Client: The target is an archaeal DUF5655 domain-containing protein.

Target sequence: MKNPGHLFLWARLAEIVRDGSAGLPVTVDEPGDLRIETGAGRPFASVRIQLHHVGVYLLPLYYYPYILPSSLESKKSGAATLRFTNEEDAMIGELGTLIERCLSTIGNY

Starting nanobody sequence: AVQLQASGGGFVQPGGSLRLSCAASGFDVDEYAMGWFRQAPGKEREFVSAIPPLDDRTYYADSVKGRFTISRDNSKNTVYLQMNSLRAEDTATYYCAASKLFGVSTESAYKYWGQGTQVTVSS

Structure prediction before any mutation:
């Protein structure tokens, strides 16, 4: 694990993603590394501890960027990743909405 | 600081092969759409190939489809372009680029650009 100090932040983000993705195949579920695919085996979502942040990786966000709530724009890194560093970040609560929107894209990418 | 370094160009005969490399620093290559573009003398820069973030799906210009293969190695933070069955019309400066935006073949979506590497295909 790259940064054990982010484990609580990771657990909070992973809970939101796991709950929002219920019914989809979980291909990795370990402390610091959650990975979820669609039923067709396409990447969907992952939550991973990195050295200086926890990353939420959402392939649907690349293909359908308009699904990103404006409240989460400041967390975006690259094309389809959100980065969080603080477990008390108020924007974490917006992640559930984004996951719901990501689910609506399955089969279209 | 974001930096892209393209390398691997050279001189080759028609029908030959080259592999271009694009080493990235300052960001992770799996977080960005990564693309190759090329510009021949006197011509506009044109799309060659791209690979989306977090995905193995790949995209190619019609002129290179079946001959060129793009790939990504996250452990080396590097993108490759394998160019096979090279033709004289493939002669160009090749540029790697990175994008935060959807639009894999859209040049204006790519905000970060490497220097070029020259590929020359001649008898």

Consultant: Every structure and binding outcome here is computed rather than measured.

Client: Numbering each chain sequentially, what do the binder edits E31D and Y32H do in CDR1?

Consultant: They are expected to reduce affinity sharply. E31 forms a salt bridge with target R83, hydrogen-bonds to S77 and the A79 backbone, and touches T81, while binder Y32 lies against target G78. The variant cannot be placed reliably. A shorter acid may not reach those partners, but either edit could be responsible.

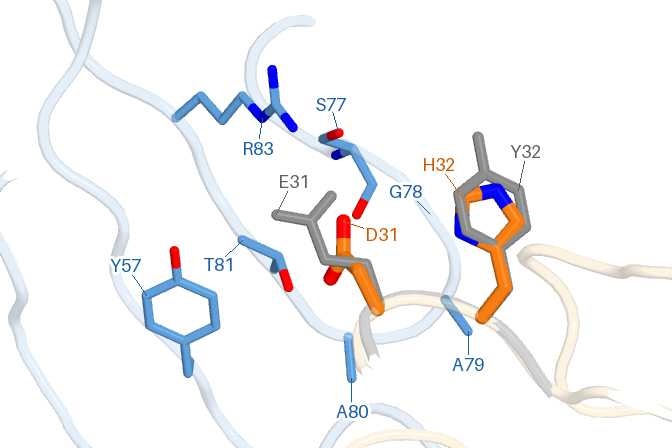
E31D and Y32H overlaid on the earlier pose, with old side chains gray, new ones orange, and target residues, including S77, G78 and R83, blue. Each close-up shows one of several predicted models, with close polar atoms joined by dashes; the discussion ignores those that don't recur across predictions.

Client: What about P53L in CDR2 with V104T in CDR3?

Consultant: That pair comes out far behind in the prediction. P53 rests against target Y62, which V104 only grazes, and the variant has no dependable binding mode. The two effects cannot be separated.

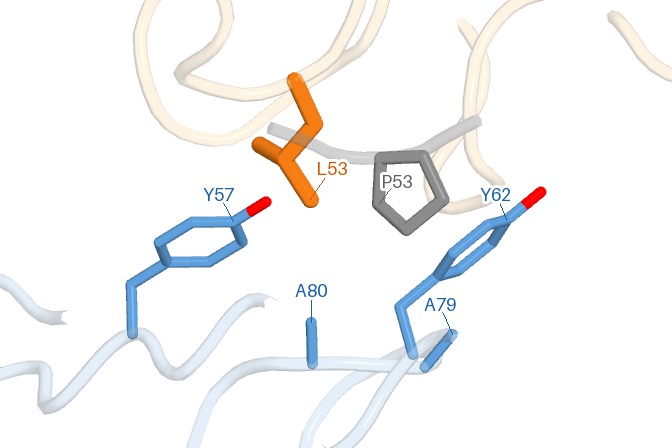
P53L near target Y57, Y62, A79 and A80.

Client: And G103R alone, in CDR3?

Consultant: It is expected to hurt badly. G103 just brushes target Y62, and with arginine the placement becomes uncertain. The loop may need glycine's small size or backbone freedom.

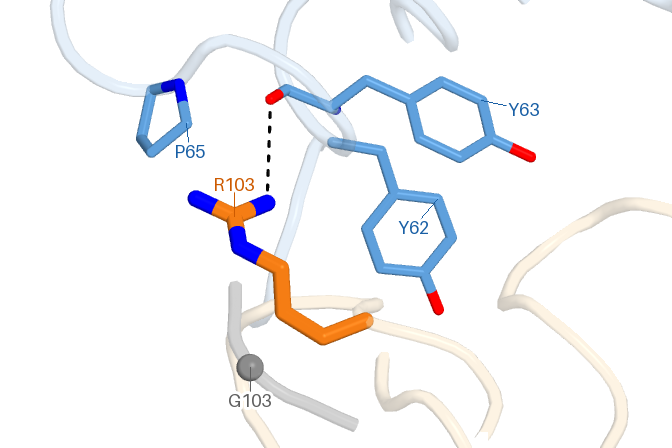
G103R near target Y62, Y63 and P65.

Client: How do P52L and D55I fare together in CDR2?

Consultant: The variant is predicted to bind far more weakly, with no trustworthy pose. P52 sits against target Y62, while D55 pairs with target R42, touches L59 and hydrogen-bonds to Y63. Isoleucine can supply neither polar interaction, though the bulkier leucine may also contribute.

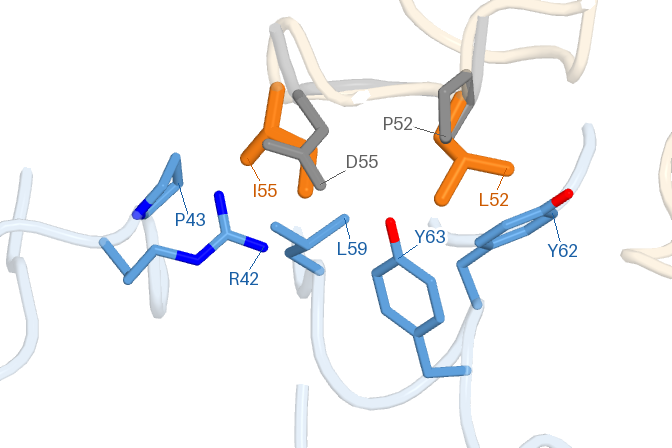
P52L and D55I overlaid on the earlier pose, near target R42, L59, Y62 and Y63.

Client: What if the only edit is D55Y?

Consultant: That is predicted to weaken binding greatly. No convincing complex emerges. Tyrosine removes the charge facing target R42 and adds a large ring near L59 and Y63, so lost attraction and crowding are both plausible.

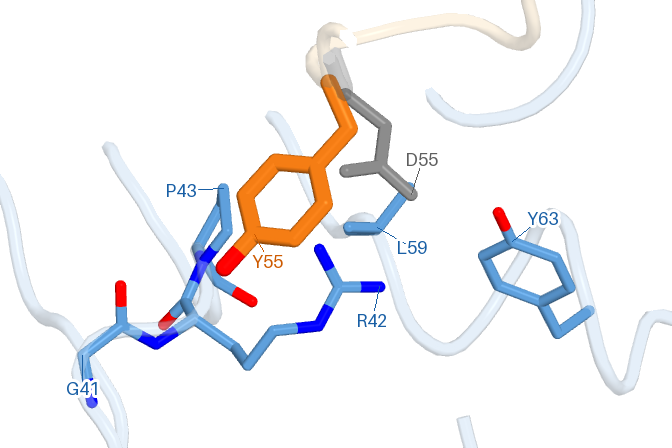
D55Y overlaid on the earlier pose, near target R42, L59 and Y63.

Client: Back in CDR1, what does D28S do?

Consultant: It is expected to reduce affinity severely. D28 makes a salt bridge with target R83, and the serine variant finds no reliable position. This suggests that R83 needs binder D28 as well as E31.

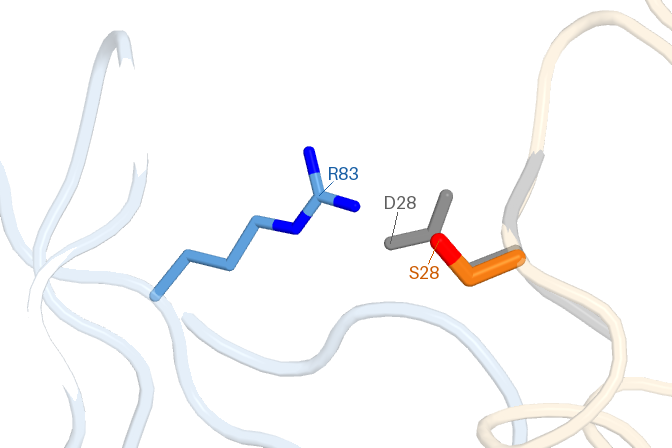
D28S overlaid on the earlier pose, beside target R83.

Client: The next step combines Y32F in CDR1 with R57S in CDR2.

Consultant: It falls far behind in the prediction, so the start remains the incumbent. The edits remove the hydroxyl from the ring against target G78 and a positive charge close to target R42. Easing that repulsion sounds useful, yet the variant's pose is uncertain, and neither edit can be blamed alone.

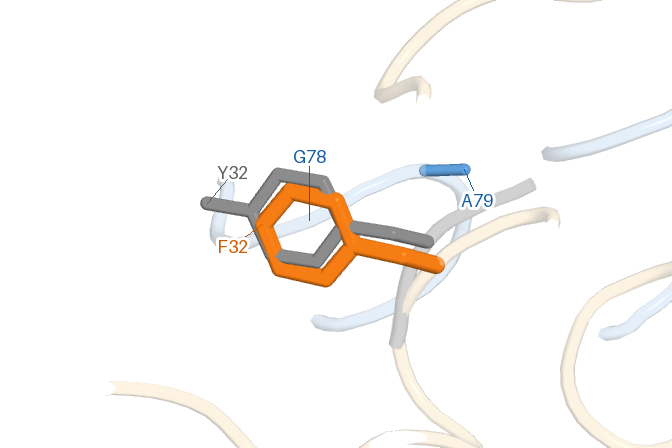
Y32F beside target G78 and A79.

Client: What happens with F102P in CDR3?

Consultant: It is predicted to bind much more tightly and becomes the incumbent. Proline nestles against target Y62 and Y63, as phenylalanine does. New packing appears elsewhere: binder E31 with target S77, binder R57 with target R42, and binder K100 with target A79. Replacing the large aromatic ring may let the whole nanobody settle closer.

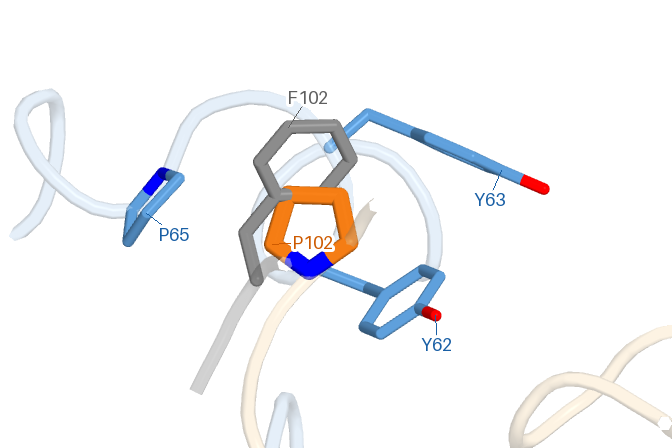
F102P beside target Y62, Y63 and P65.

Client: From there, what about P102M?

Consultant: Predicted binding is essentially unchanged, so proline stays. Methionine meets the same target residues, Y62 and Y63. Since a flexible side chain does as well, proline's rigidity is unlikely to explain the previous gain.

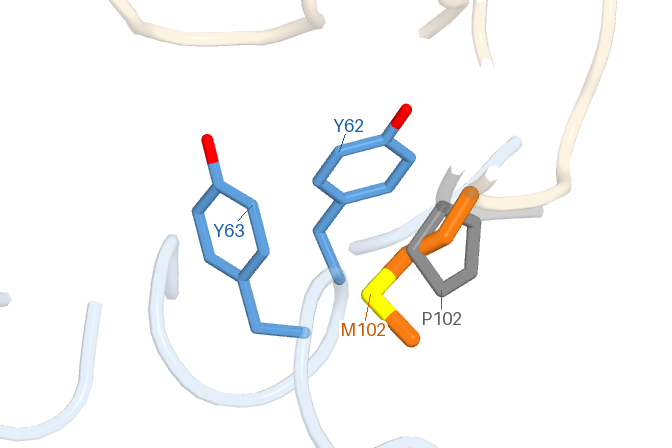
P102M beside target Y62 and Y63.

Client: And T106I with A109K, farther along CDR3?

Consultant: Together they are expected to enhance affinity, and both join the incumbent. Neither position keeps a consistent contact with the target before or after. The contacts therefore don't explain the gain, and neither edit can take the credit alone.

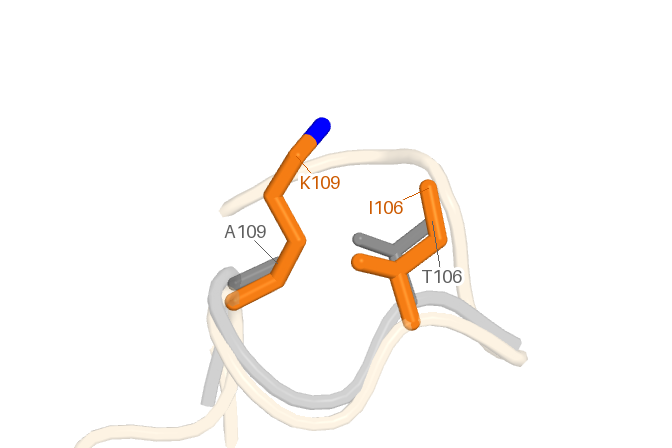
T106I and A109K, with no target residue near enough to draw.

Client: How does D55L do on this background?

Consultant: It is predicted to weaken binding. Leucine keeps the contact with target L59 and adds P43, but gives up the salt bridge to R42. Neighboring binder L54 also loses touch with target L58 and A80. The added nonpolar contact apparently fails to repay those losses.

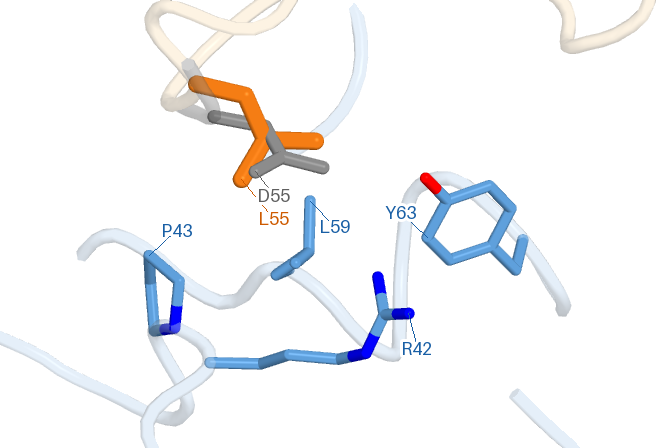
D55L among target R42, P43, L59 and Y63.

Client: What about R57Y in the binder?

Consultant: That is expected to hurt. The arginine leans against target R42 despite their like charges, whereas tyrosine makes no lasting target contact. Binder D55 picks up target P43, seemingly too little to compensate. The arginine's packing may be worth more than its repulsion costs.

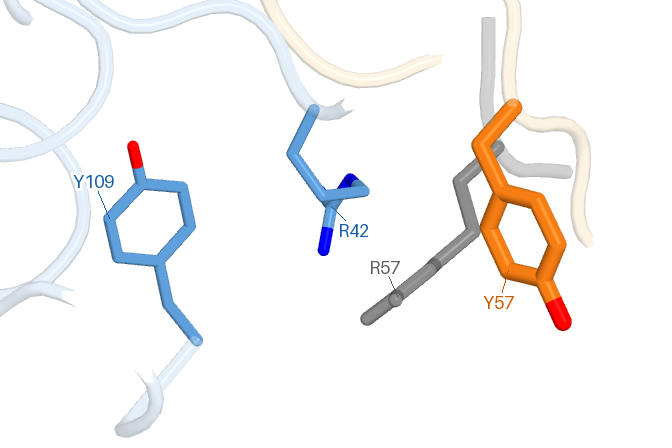
Binder R57Y with target R42 and Y109.

Client: And P52A in the same loop?

Consultant: It comes out behind in the prediction. Proline's ring lies against target Y62, and alanine no longer holds that contact. A lone methyl group probably offers the aromatic ring too little surface.

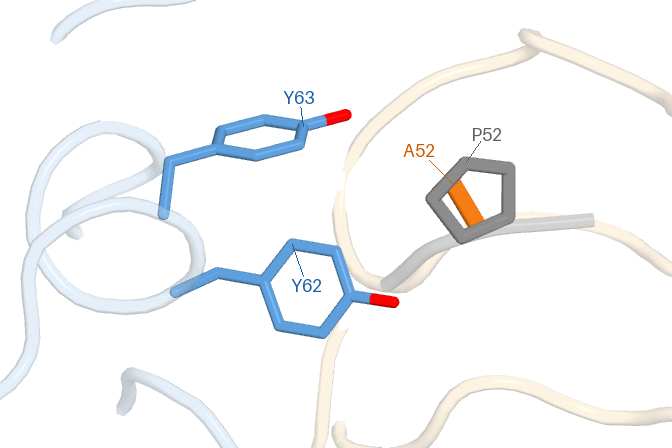
P52A near target Y62 and Y63.

Client: What does P102V do?

Consultant: It comes out about level in the prediction, and the incumbent keeps proline. Here proline touches target Y62, while valine reaches both Y62 and Y63 without evident benefit. The position seems to accept several nonaromatic, hydrophobic side chains.

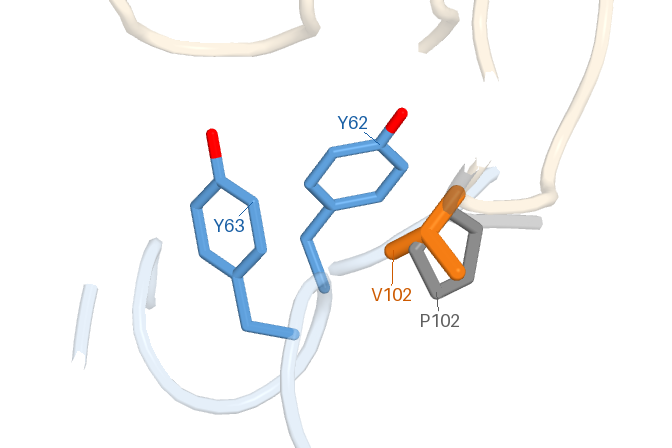
P102V beside target Y62 and Y63.

Client: How about P53I in CDR2?

Consultant: It is predicted to strengthen binding and becomes the incumbent. Proline contacts target Y62 and A79, whereas isoleucine contacts Y62 and L59, plausibly covering that hydrophobic patch better. The surroundings shift too. Binder D30 gains a hydrogen bond and packing with target Y57, binder L54 trades target L58 and A80 for P43, and binder D55 loses its salt bridge with target R42. The benefit may come from this whole rearrangement.

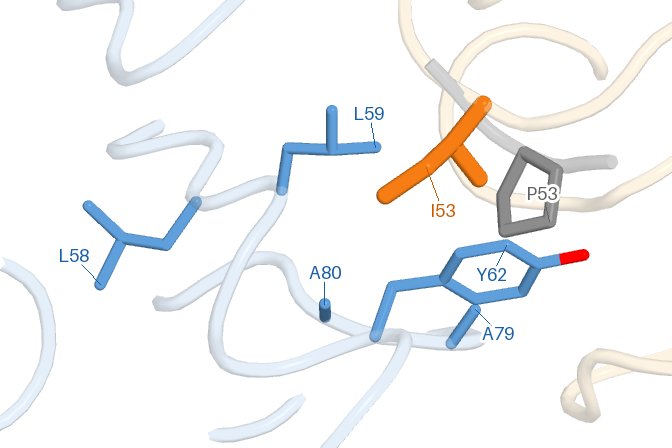
P53I among target L58, L59, Y62, A79 and A80.

Client: What follows from D30I in CDR1?

Consultant: Expected affinity stays about the same, so D30 is retained. Isoleucine loses the hydrogen bond to target Y57 but still lies against that ring and also reaches R48. Extra packing may offset the lost polar bond.

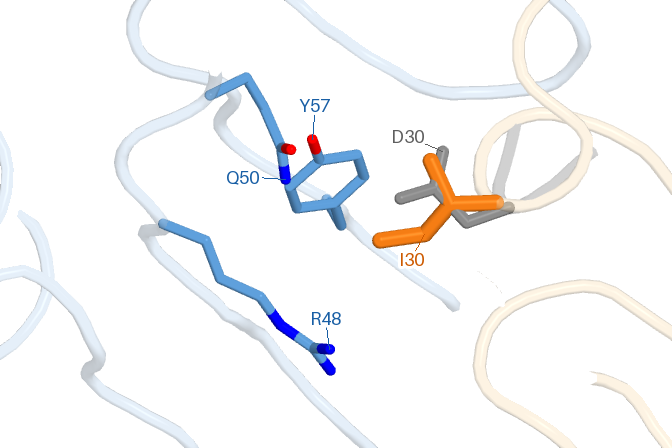
D30I near target R48, Q50 and Y57.

Client: And L54I in CDR2?

Consultant: That variant is predicted to bind more weakly. Leucine fits against target P43, Y57 and L59; isoleucine keeps these and adds L58, so the contacts alone don't explain the loss. Branching closer to the backbone may suit the site less well.

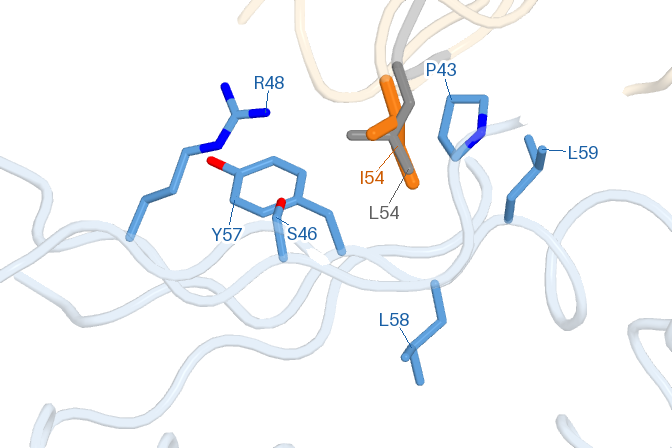
L54I among target P43, Y57, L58 and L59.

Client: What about a step with Y32P and A33S in CDR1?

Consultant: It is expected to hurt greatly. Y32 covers target G78 and A33 skims target Y62, but the variant cannot be positioned with confidence. Proline removes the aromatic ring and may distort the backbone beside binder E31, although serine could share the blame.

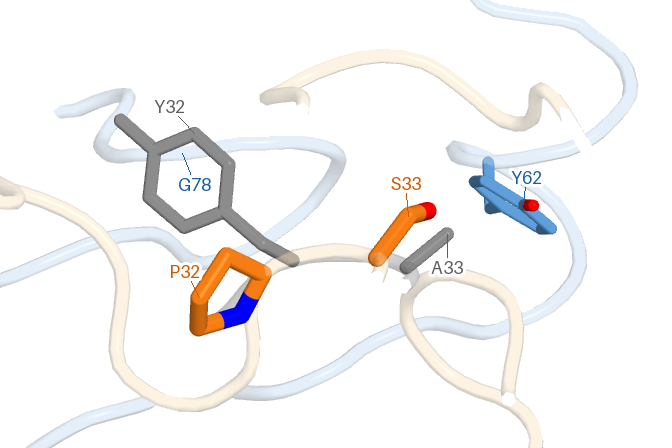
Y32P and A33S overlaid on the earlier pose, near target Y62 and G78.

Client: Which design is best overall?

Consultant: The incumbent carrying P53I, F102P, T106I and A109K. It is predicted to bind far more tightly than the start, with a confidently modelled interface.

Its sequence: AVQLQASGGGFVQPGGSLRLSCAASGFDVDEYAMGWFRQAPGKEREFVSAIPILDDRTYYADSVKGRFTISRDNSKNTVYLQMNSLRAEDTATYYCAASKLPGVSIESKYKYWGQGTQVTVSS

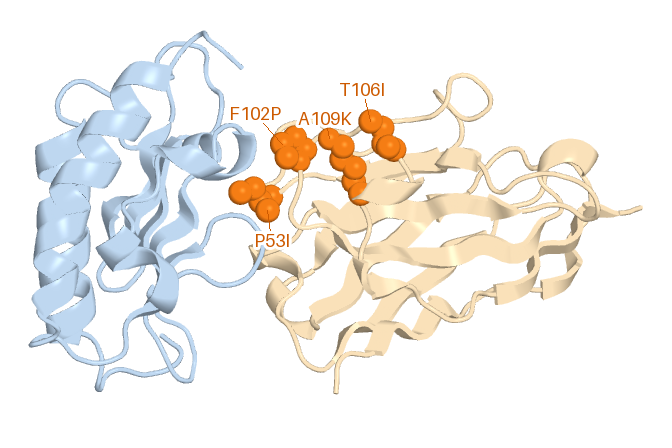
The whole final complex, with the target pale blue, the binder pale orange, and the side chains changed by P53I, F102P, T106I and A109K as orange spheres.

Client: So what does this target want from a binder?

Consultant: The predictions favor an acidic CDR1, with D28 and E31 both facing target R83, E31 also bonding to S77 and A79, and Y32 over target G78. The case for D28 is clearest, since E31 and Y32 change only in paired edits. Binder position 30 accepts aspartate or isoleucine.

Around target L59, Y62 and Y63, they favor hydrophobic side chains of particular shapes: proline at binder position 52, isoleucine at 53, leucine at 54, and proline, methionine or valine at 102. Near target R42, they favor keeping CDR2's aspartates and R57. D55 beats its replacements while position 53 is proline, but in the final model it is D56 that pairs with target R42 and hydrogen-bonds to Y63. In CDR3, K100 lies against target G78 and A79, and the L101 backbone bonds to target Y62. Binder I106 and K109 are favored as a pair, for reasons the contacts leave open.

The predictions argue against removing the binder's acid at 28, putting tyrosine or leucine at 55, shrinking P52, or placing isoleucine at 54, tyrosine at 57, phenylalanine at 102 or arginine at 103.